# Tuning a nanobody against ribosomal protein bS6

Much of this site lies on β-strands, where aromatic and aliphatic side chains sit among acidic and basic ones. A binder has to cover the greasy patches without stranding a charge, and any backbone it buries needs hydrogen-bonding partners. The target is the small ribosomal subunit protein bS6 from Lactobacillus, and the binder is a nanobody (VHH). All structures and binding effects here are computed rather than measured, so they may be mistaken.

Target sequence: MTTKYEVTYIIKPDIDDEAKKAVVDKYDKLIADNGATMVESKDWGKRRFAYEINKYREGTYHIMTFTAEDANAVDEFGRLSRIDNQVLRSMTVKLDK

Starting nanobody: QVKLEESGGGSVQAGGSLRLSCAASGHTRNYYAAGWFRQVPGKEREGVARIFPDADFAWYADSVRDRFTISQDNAKNTVYLQMNSLKLEDTAIYYCTLVVEPSPGSGYYEMVWGQGTQVTVSS

Backbone model:
């Protein structure tokens, strides 16, 4: 059964554009390597937080939307993003359609 | 258990306005996002607007940008959708949604849906 996912992750605000691109490319590849089909991968820009996250008050939001037949991509993303020091927070939403 | 109740739907002539409300009750602690989807019979649900309480922005579908405004009142656990300059194509069932993290700190979220409220735009 094909499931649609939305994954949002927040990148540290103080890295340059080349480093940011490398992070985005890494996770775009990770999603594809784990059996998912990317629908959209968007930079929503730097946004200010209502509260501090790891002593930062802002970060760059990146949103991936993809479809998958299983949870391999979302599980691997969750595991790696939680230990990635360039990622302040990640959020995975299962979209029922 | 989170429970969502929509209100404010109804019939309106094209060019008119409606304000939808969505009251949340139950376990409505921290949520990642709140929003509105709509569905025309025979078509897939589509996102209309989303607000992110932890950040300073809202998202809108291109078809409603500049006509619809999403807002929230955290003290009342209520999300609003102000719909202006309504068009015939805005006719749909509108669903309130809340994106919650059932296991705090997990990074996994679930979407909670309301029952829907009908909006009908006539010429």
């Amino acid at each position: 059964m094909t499931t649609k996912y939305e994954v949002t992750y927040i990148i540290k605000p103080d890295i340059d554009d080349e480093a940011k691109k490398a992070v985005v490319d890494k996770y775009d590849k990770l999603i594809a390597d784990n059996g998912a089909t990317m629908v959209e991968s968007k930079d929503w820009g730097k946004r200010r937080f209502a509260y501090e996250i790891n002593k930062y008050r802002e970060g760059t939001y990146h949103i991936m939307t993809f479809t998958a037949e299983d949870a391999n991509a979302v599980d691997e993303f969750g595991r790696l993003s939680r230990i990635d020091n360039q990622v302040l927070r990640s959020m995975t939403v299962k979209l029922d359609k | 258990q989170v429970k969502l109740e929509e209100s404010g739907g109804g019939s309106v002539q094209a060019g008119g306005s409606l304000r939808l409300s969505c009251a949340a009750s139950g376990h409505t602690r921290n949520y990642y996002a709140a929003g509105w989807f709509r569905q025309v019979p025979g078509k897939e649900r589509e996102g209309v607007a989303r607000i992110f309480p932890d950040a300073d922005f809202a998202w809108y579908a291109d078809s409603v940008r500049d006509r619809f405004t999403i807002s929230q009142d955290n003290a009342k656990n209520t999300v609003y959708l102000q719909m202006n300059s309504l068009k015939l194509e805005d006719t749909a069932i509108y669903y309130c949604t809340l994106v919650v993290e059932p296991s705090p700190g997990s990074g996994y979220y679930e979407m909670v849906w309301g029952q829907g409220t009908q909006v009908t735009v006539s010429s």

Numbering runs sequentially along each chain, with no antibody scheme. Target residues are always labelled as such, and all others belong to the nanobody.

In the starting model, Y32 in CDR1 rests on target T8 and M91. In CDR2, F52, A55, F57 and W59 cover the area around target W44, R47 and Y61, while R50 and D54 form salt bridges with target E6 and R89, respectively. In CDR3, G107 and Y109 hydrogen-bond through their backbones to target T92. Each variant is built on the running best and compared with it, beginning with this design.

## F57G and Y109N

With F57G in CDR2 and Y109N in CDR3, predicted affinity is higher. Glycine gives up the ring's packing on target W44, R47 and Y61. N109 loses the tyrosine's hydrogen bond to target R89, but stays against target M91, keeps the backbone pairing with target T92 and adds a hydrogen bond to that backbone.

The pose also shifts: E44 forms a salt bridge with target K4, R50 meets target W44 and F52 meets target T8, while G107 lets go of target T92. Neither substitution can be credited alone, and both enter the running best.

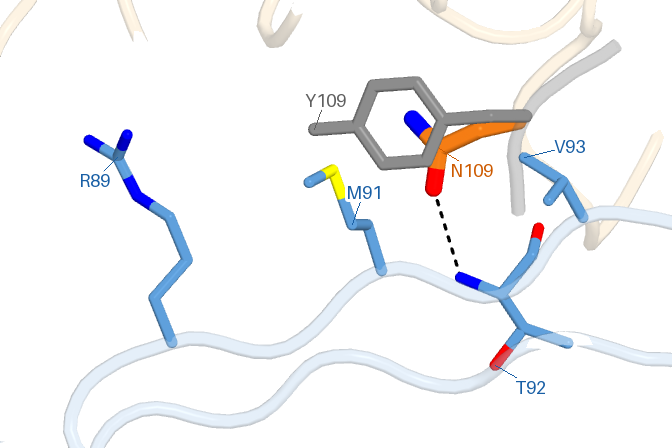
Y109N beside target R89, M91, T92 and V93, with the old side chain gray, the new one orange and target residues blue. The close-ups each come from a single predicted structure, whose polar contacts are dashed; a bond that most other predictions lack is treated as absent in the text.

## R50L, A55I and V99P

Combining R50L and A55I in CDR2 with V99P in CDR3 has a strongly negative predicted effect. No reliable pose emerges, so only the old contacts offer clues. Leucine cannot replace the salt bridge from R50 to target E6, isoleucine may crowd target Y61 where A55 fits, and proline constrains the backbone where V99 touches target V93. All three are dropped.

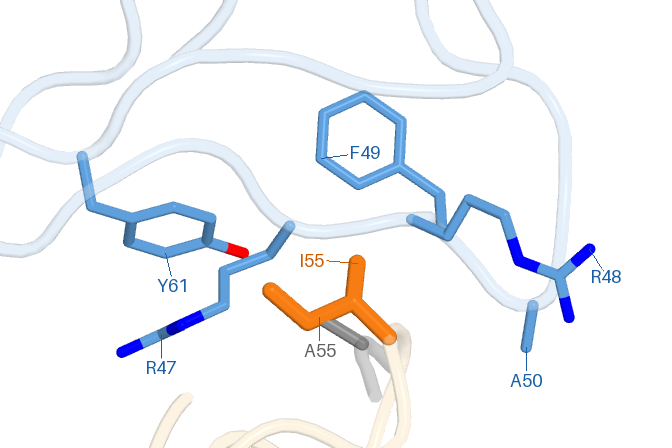
A55I, overlaid on the earlier design's pose, near target R47, F49 and Y61.

## V99F and N109F

The CDR3 pair V99F and N109F is predicted to bind more tightly. F99 keeps the valine's contact with target V93. F109 loses the asparagine's extra hydrogen bond but retains the backbone pairing with target T92, and now lies across both target M91 and V93. Nonpolar rings plausibly suit these greasy strand residues.

The pose moves again. G107 regains its bond to target T92 and W113 hydrogen-bonds to target D96, while F52 leaves target T8 and M91 and Y108 leaves target K94. Both phenylalanines are carried forward.

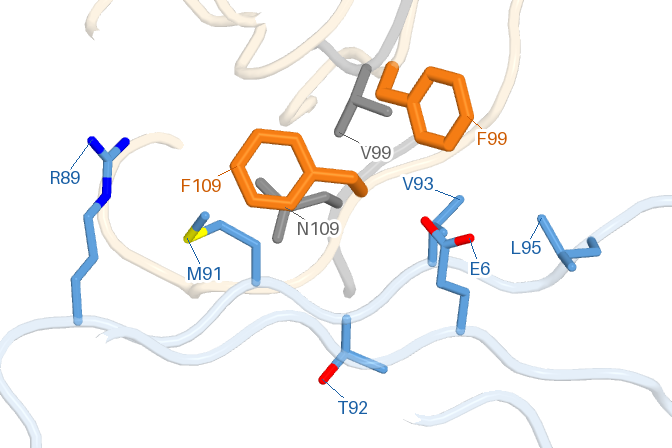
V99F and N109F around target M91, T92, V93 and L95.

## E110Y

On its own, E110Y in CDR3 underperforms in silico. Glutamate and tyrosine alike only graze target V93, so the contacts do not explain the decline. The running best keeps E110.

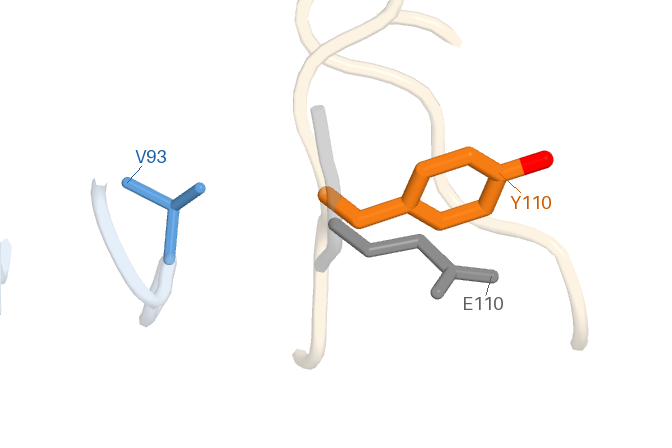
E110Y next to target V93.

## F52Y

F52Y in CDR2 leaves predicted affinity essentially unchanged. Either ring sits against target W44 and Y61, and the added hydroxyl finds no steady partner, suggesting that the ring itself supplies the contact. F52 stays.

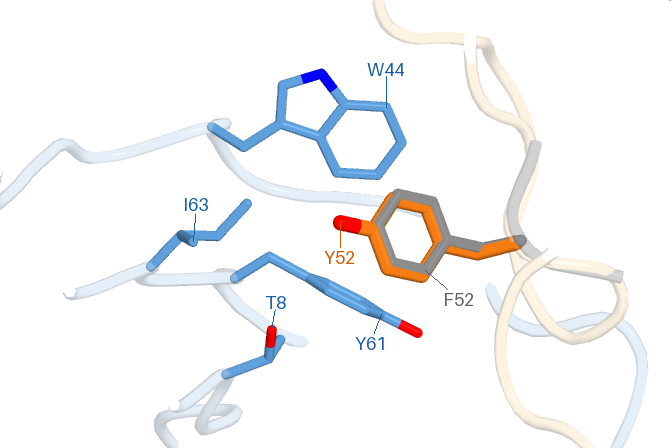
F52Y among target T8, W44, Y61 and I63.

## Y108W

The CDR3 substitution Y108W is expected neither to help nor to hurt. Tryptophan keeps the tyrosine's packing on target V74 and T92 and reaches target Y5, but W113 loses its hydrogen bond to target D96. There seems to be room for a larger ring without any net benefit, and Y108 is retained.

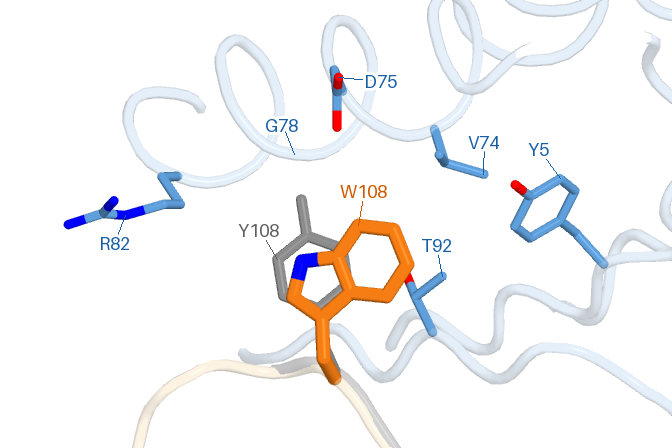
Y108W with target Y5, V74 and T92.

## D54Q, G57F and E110Y

A variant carrying D54Q and G57F in CDR2 and E110Y in CDR3 outperforms the running best in silico. Like the aspartate, Q54 pairs its backbone with target A50 and lies against target Y51. Its hydrogen bond to target Y51 now goes to the backbone, and the longer side chain reaches target I53. Where glycine only brushed the surface, F57 again covers target W44, R47 and Y61, although F52 loses touch with target Y61. Y110 still just skims target V93.

Since E110Y alone was predicted to hurt, the CDR2 changes are the likelier source of the gain, though their shares cannot be separated. All three are carried forward.

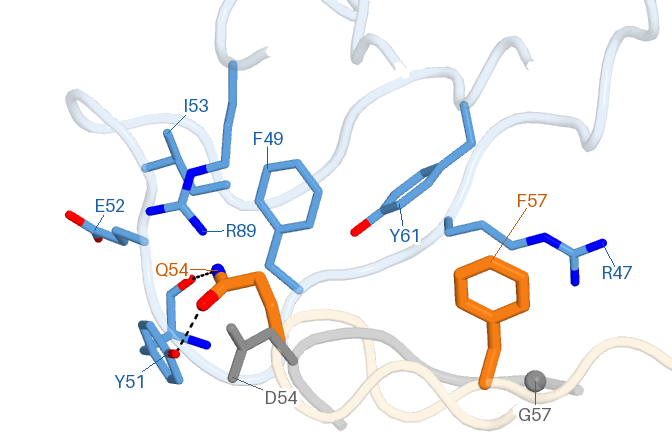
D54Q and G57F near target R47, Y51, I53 and Y61.

## Y32L, F52W and Q54V

Predicted affinity is far lower with Y32L in CDR1 plus F52W and Q54V in CDR2, and the model finds no convincing pose. Leucine cannot make the hydrogen bond that Y32 now offers target E6. Tryptophan adds bulk where F52 meets target W44, and valine removes the polar side chain beside target Y51. Any of these could be responsible, and none is kept.

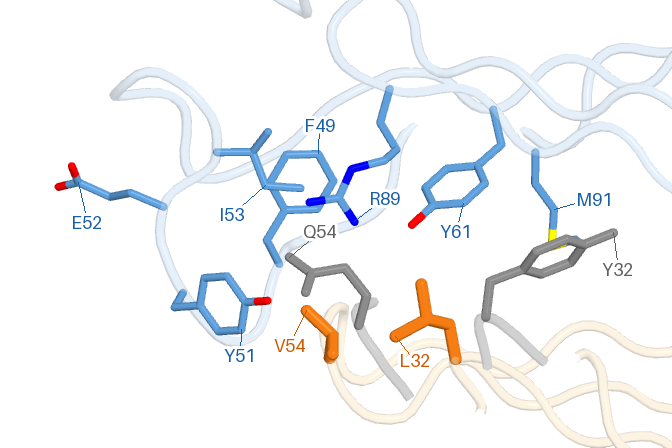
Y32L and Q54V with target Y51, I53 and M91.

## R50G and G107P

R50G in CDR2 together with G107P in CDR3 is expected to hurt badly. The complex has no dependable pose. Glycine removes the charge that pairs with target E6, while proline, rigid and lacking an amide hydrogen, may disrupt the backbone bond between G107 and target T92. The running best is unchanged.

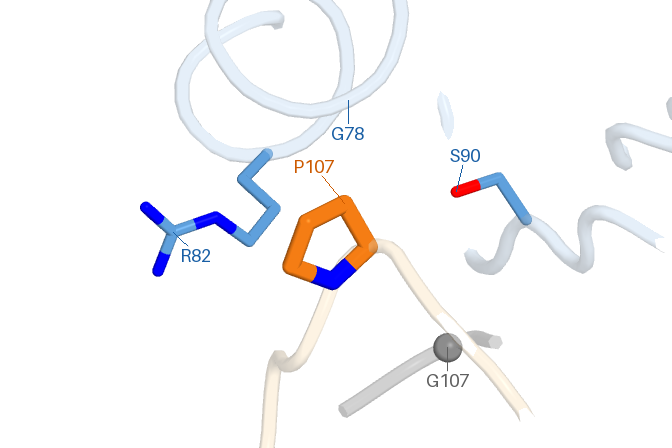
G107P near target G78, R82 and S90.

## A33S

For A33S in CDR1, the predicted effect is positive. Neither alanine nor serine makes lasting contact with the target, so the interface offers no direct explanation. The hydroxyl might steady the loop beside Y32, but that is conjecture. S33 joins the running best.

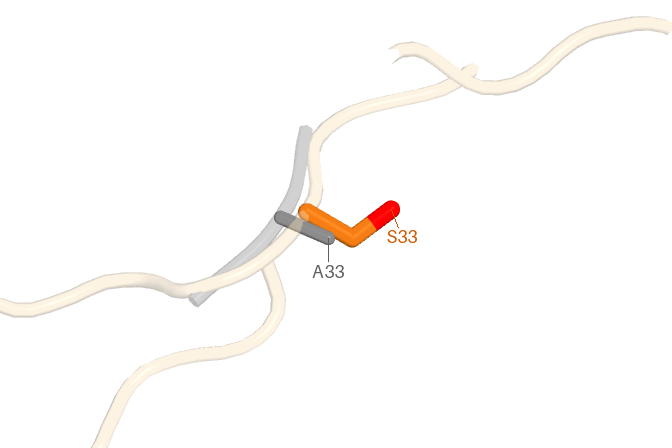
A33S, with no target residue close enough to be drawn.

## F99D and F109Y

With F99D and F109Y in CDR3, the nanobody is predicted to bind much more weakly. D99 still touches target V93, but brings a negative charge close to target E6, where repulsion is likely. Y109 keeps target M91 and the backbone pairing with target T92, yet loses target V93, which Y32 now contacts. The charge clash is a natural suspect, though it is not isolated. Both phenylalanines stay.

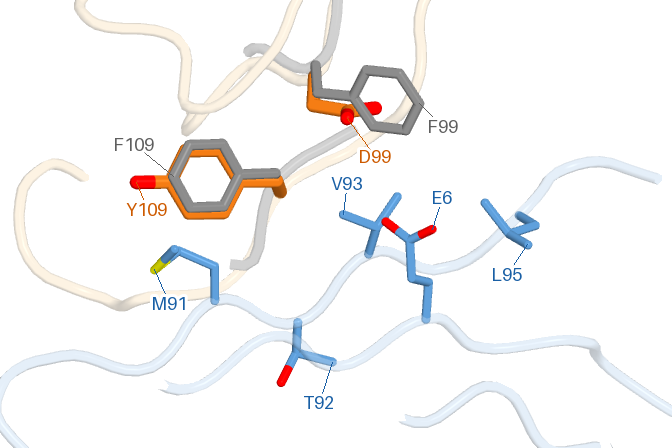
F99D and F109Y around target E6, M91, T92 and V93.

## R50K and F57M

The CDR2 pair R50K and F57M underperforms by a wide margin in silico. Lysine preserves the salt bridge to target E6, methionine still touches target W44, R47 and Y61, and F99 even gains target L95. The contacts therefore leave the loss unexplained. Arginine's broad guanidinium or phenylalanine's flat ring may fit in a way these flexible replacements cannot. Neither substitution is adopted.

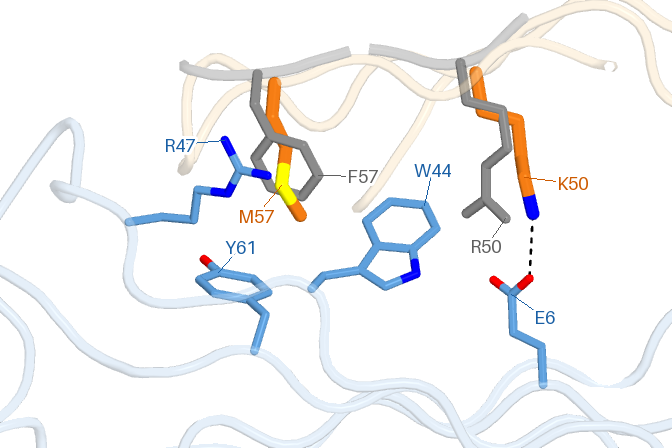
R50K and F57M with target E6, W44, R47 and Y61.

## Y32W and F57W

Y32W in CDR1 and F57W in CDR2 together lower predicted affinity sharply. W32 lies on target T8 and M91 but lacks the tyrosine's hydrogen bond to target E6. W57 holds target W44 and R47 while losing target Y61. Each larger ring sacrifices an existing contact, which may account for the result, and the running best stands.

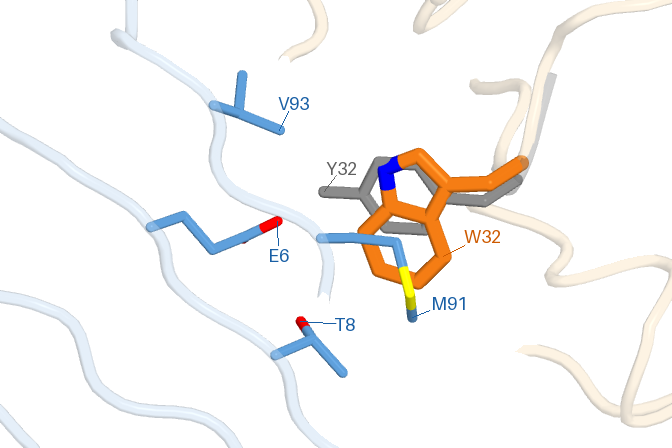
Y32W near target E6, T8, M91 and V93.

## Y108S

Y108S in CDR3 is expected to hurt. Tyrosine rests on target T92, whereas serine scarcely reaches it. Given that tryptophan was tolerated earlier, this position appears to need enough bulk to cover the surface. Y108 remains.

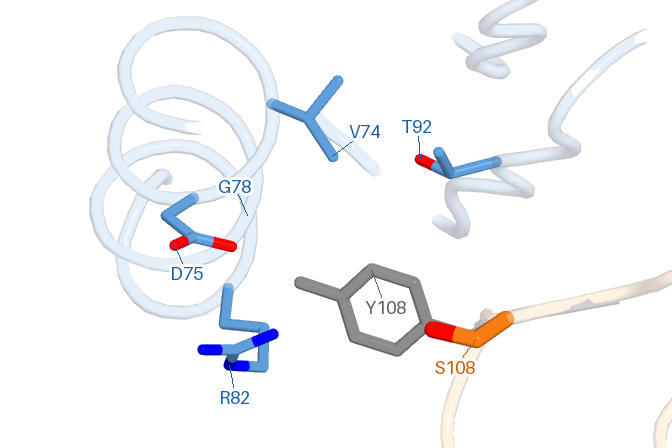
Y108S with target V74, D75 and T92.

## Q54D and Y108E

Pairing Q54D in CDR2 with Y108E in CDR3 gives a negative predicted effect. D54 keeps the contacts with target A50 and Y51 and adds a salt bridge to target R89. E108, like the serine, largely loses target T92. Lost ring packing could be the cause, and the added salt bridge does not rescue the pair. Both substitutions are set aside.

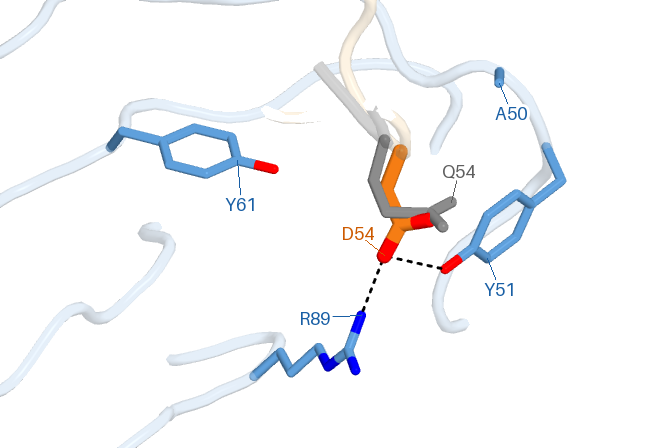
Q54D beside target A50, Y51, Y61 and R89.

## G107S and M111R

The CDR3 variant with G107S and M111R is predicted to bind far more weakly. S107 preserves the backbone bond to target T92. Methionine had packed against target L95, but arginine only brushes target L95 and D96, forming no salt bridge. F109 also loses target V93, while F99 picks up target L95. A charge may be poorly suited to this nonpolar spot, although strain from replacing the glycine is also possible. Neither change is kept.

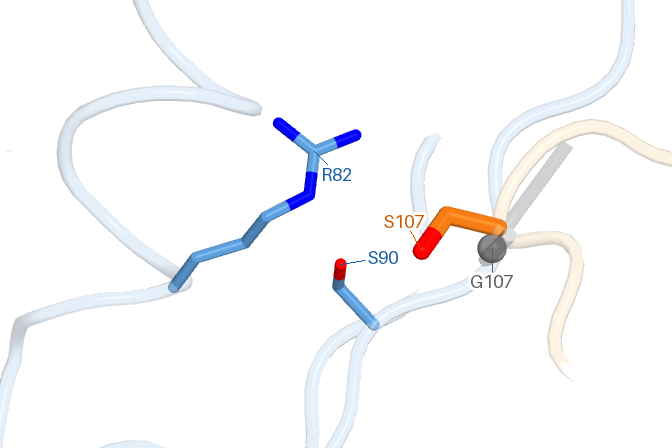
G107S near target R82 and S90.

## F57M and F99P

F57M in CDR2 with F99P in CDR3 has a large negative predicted effect. No trustworthy pose is found. The substitutions remove the ring covering target W44, R47 and Y61 and the ring on target V93, and proline may also distort CDR3. Both are discarded.

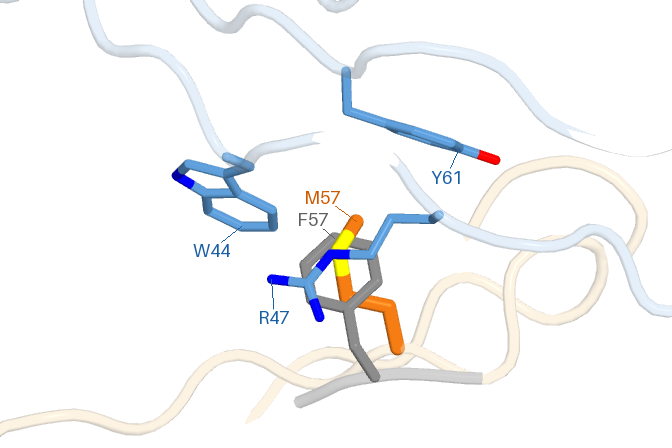
F57M with target W44, R47 and Y61.

## What this target wants from a binder

The overall best is the variant that introduced A33S. It differs from the start by A33S, D54Q, V99F, Y109F and E110Y, with F57 removed and later restored. Its predicted affinity is far higher than the starting design's, although the modelled interface is only moderately certain.

Final nanobody: QVKLEESGGGSVQAGGSLRLSCAASGHTRNYYSAGWFRQVPGKEREGVARIFPQADFAWYADSVRDRFTISQDNAKNTVYLQMNSLKLEDTAIYYCTLFVEPSPGSGYFYMVWGQGTQVTVSS

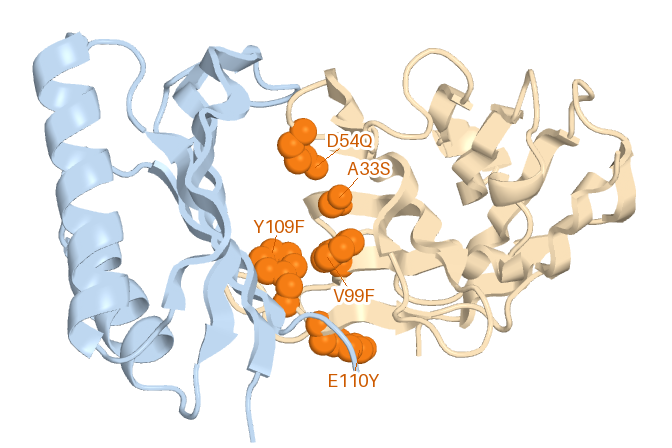
The final complex, with the target pale blue, the nanobody pale orange and side chains that differ from the start shown as orange spheres.

In CDR3, the predictions favor backbone hydrogen bonds from G107 and F109 to target T92, surrounded by nonpolar packing: F99 and F109 over target V93 and M91, M111 on target L95, and an aromatic ring at 108 on target T92.

In CDR2, they favor F52, F57 and W59 around target W44, with a small A55 against target R47 and Y61. Tyrosine serves equally at 52, and the ring at 57 is not indispensable, since an earlier improvement lacked it. Polar Q54 suits the loop at target A50 and Y51. Target E6 is best met by the charge of R50 and the hydroxyl of Y32. Serine is preferred at 33 for reasons the contacts do not reveal, while Y110 shows no benefit of its own.

The predictions argue against a small side chain at 108, an acid near target E6, arginine at 111, proline at 99 or 107, tryptophan at 32 or 57, and replacing R50. Only the first of these was tested alone, so the others are warnings drawn from combinations.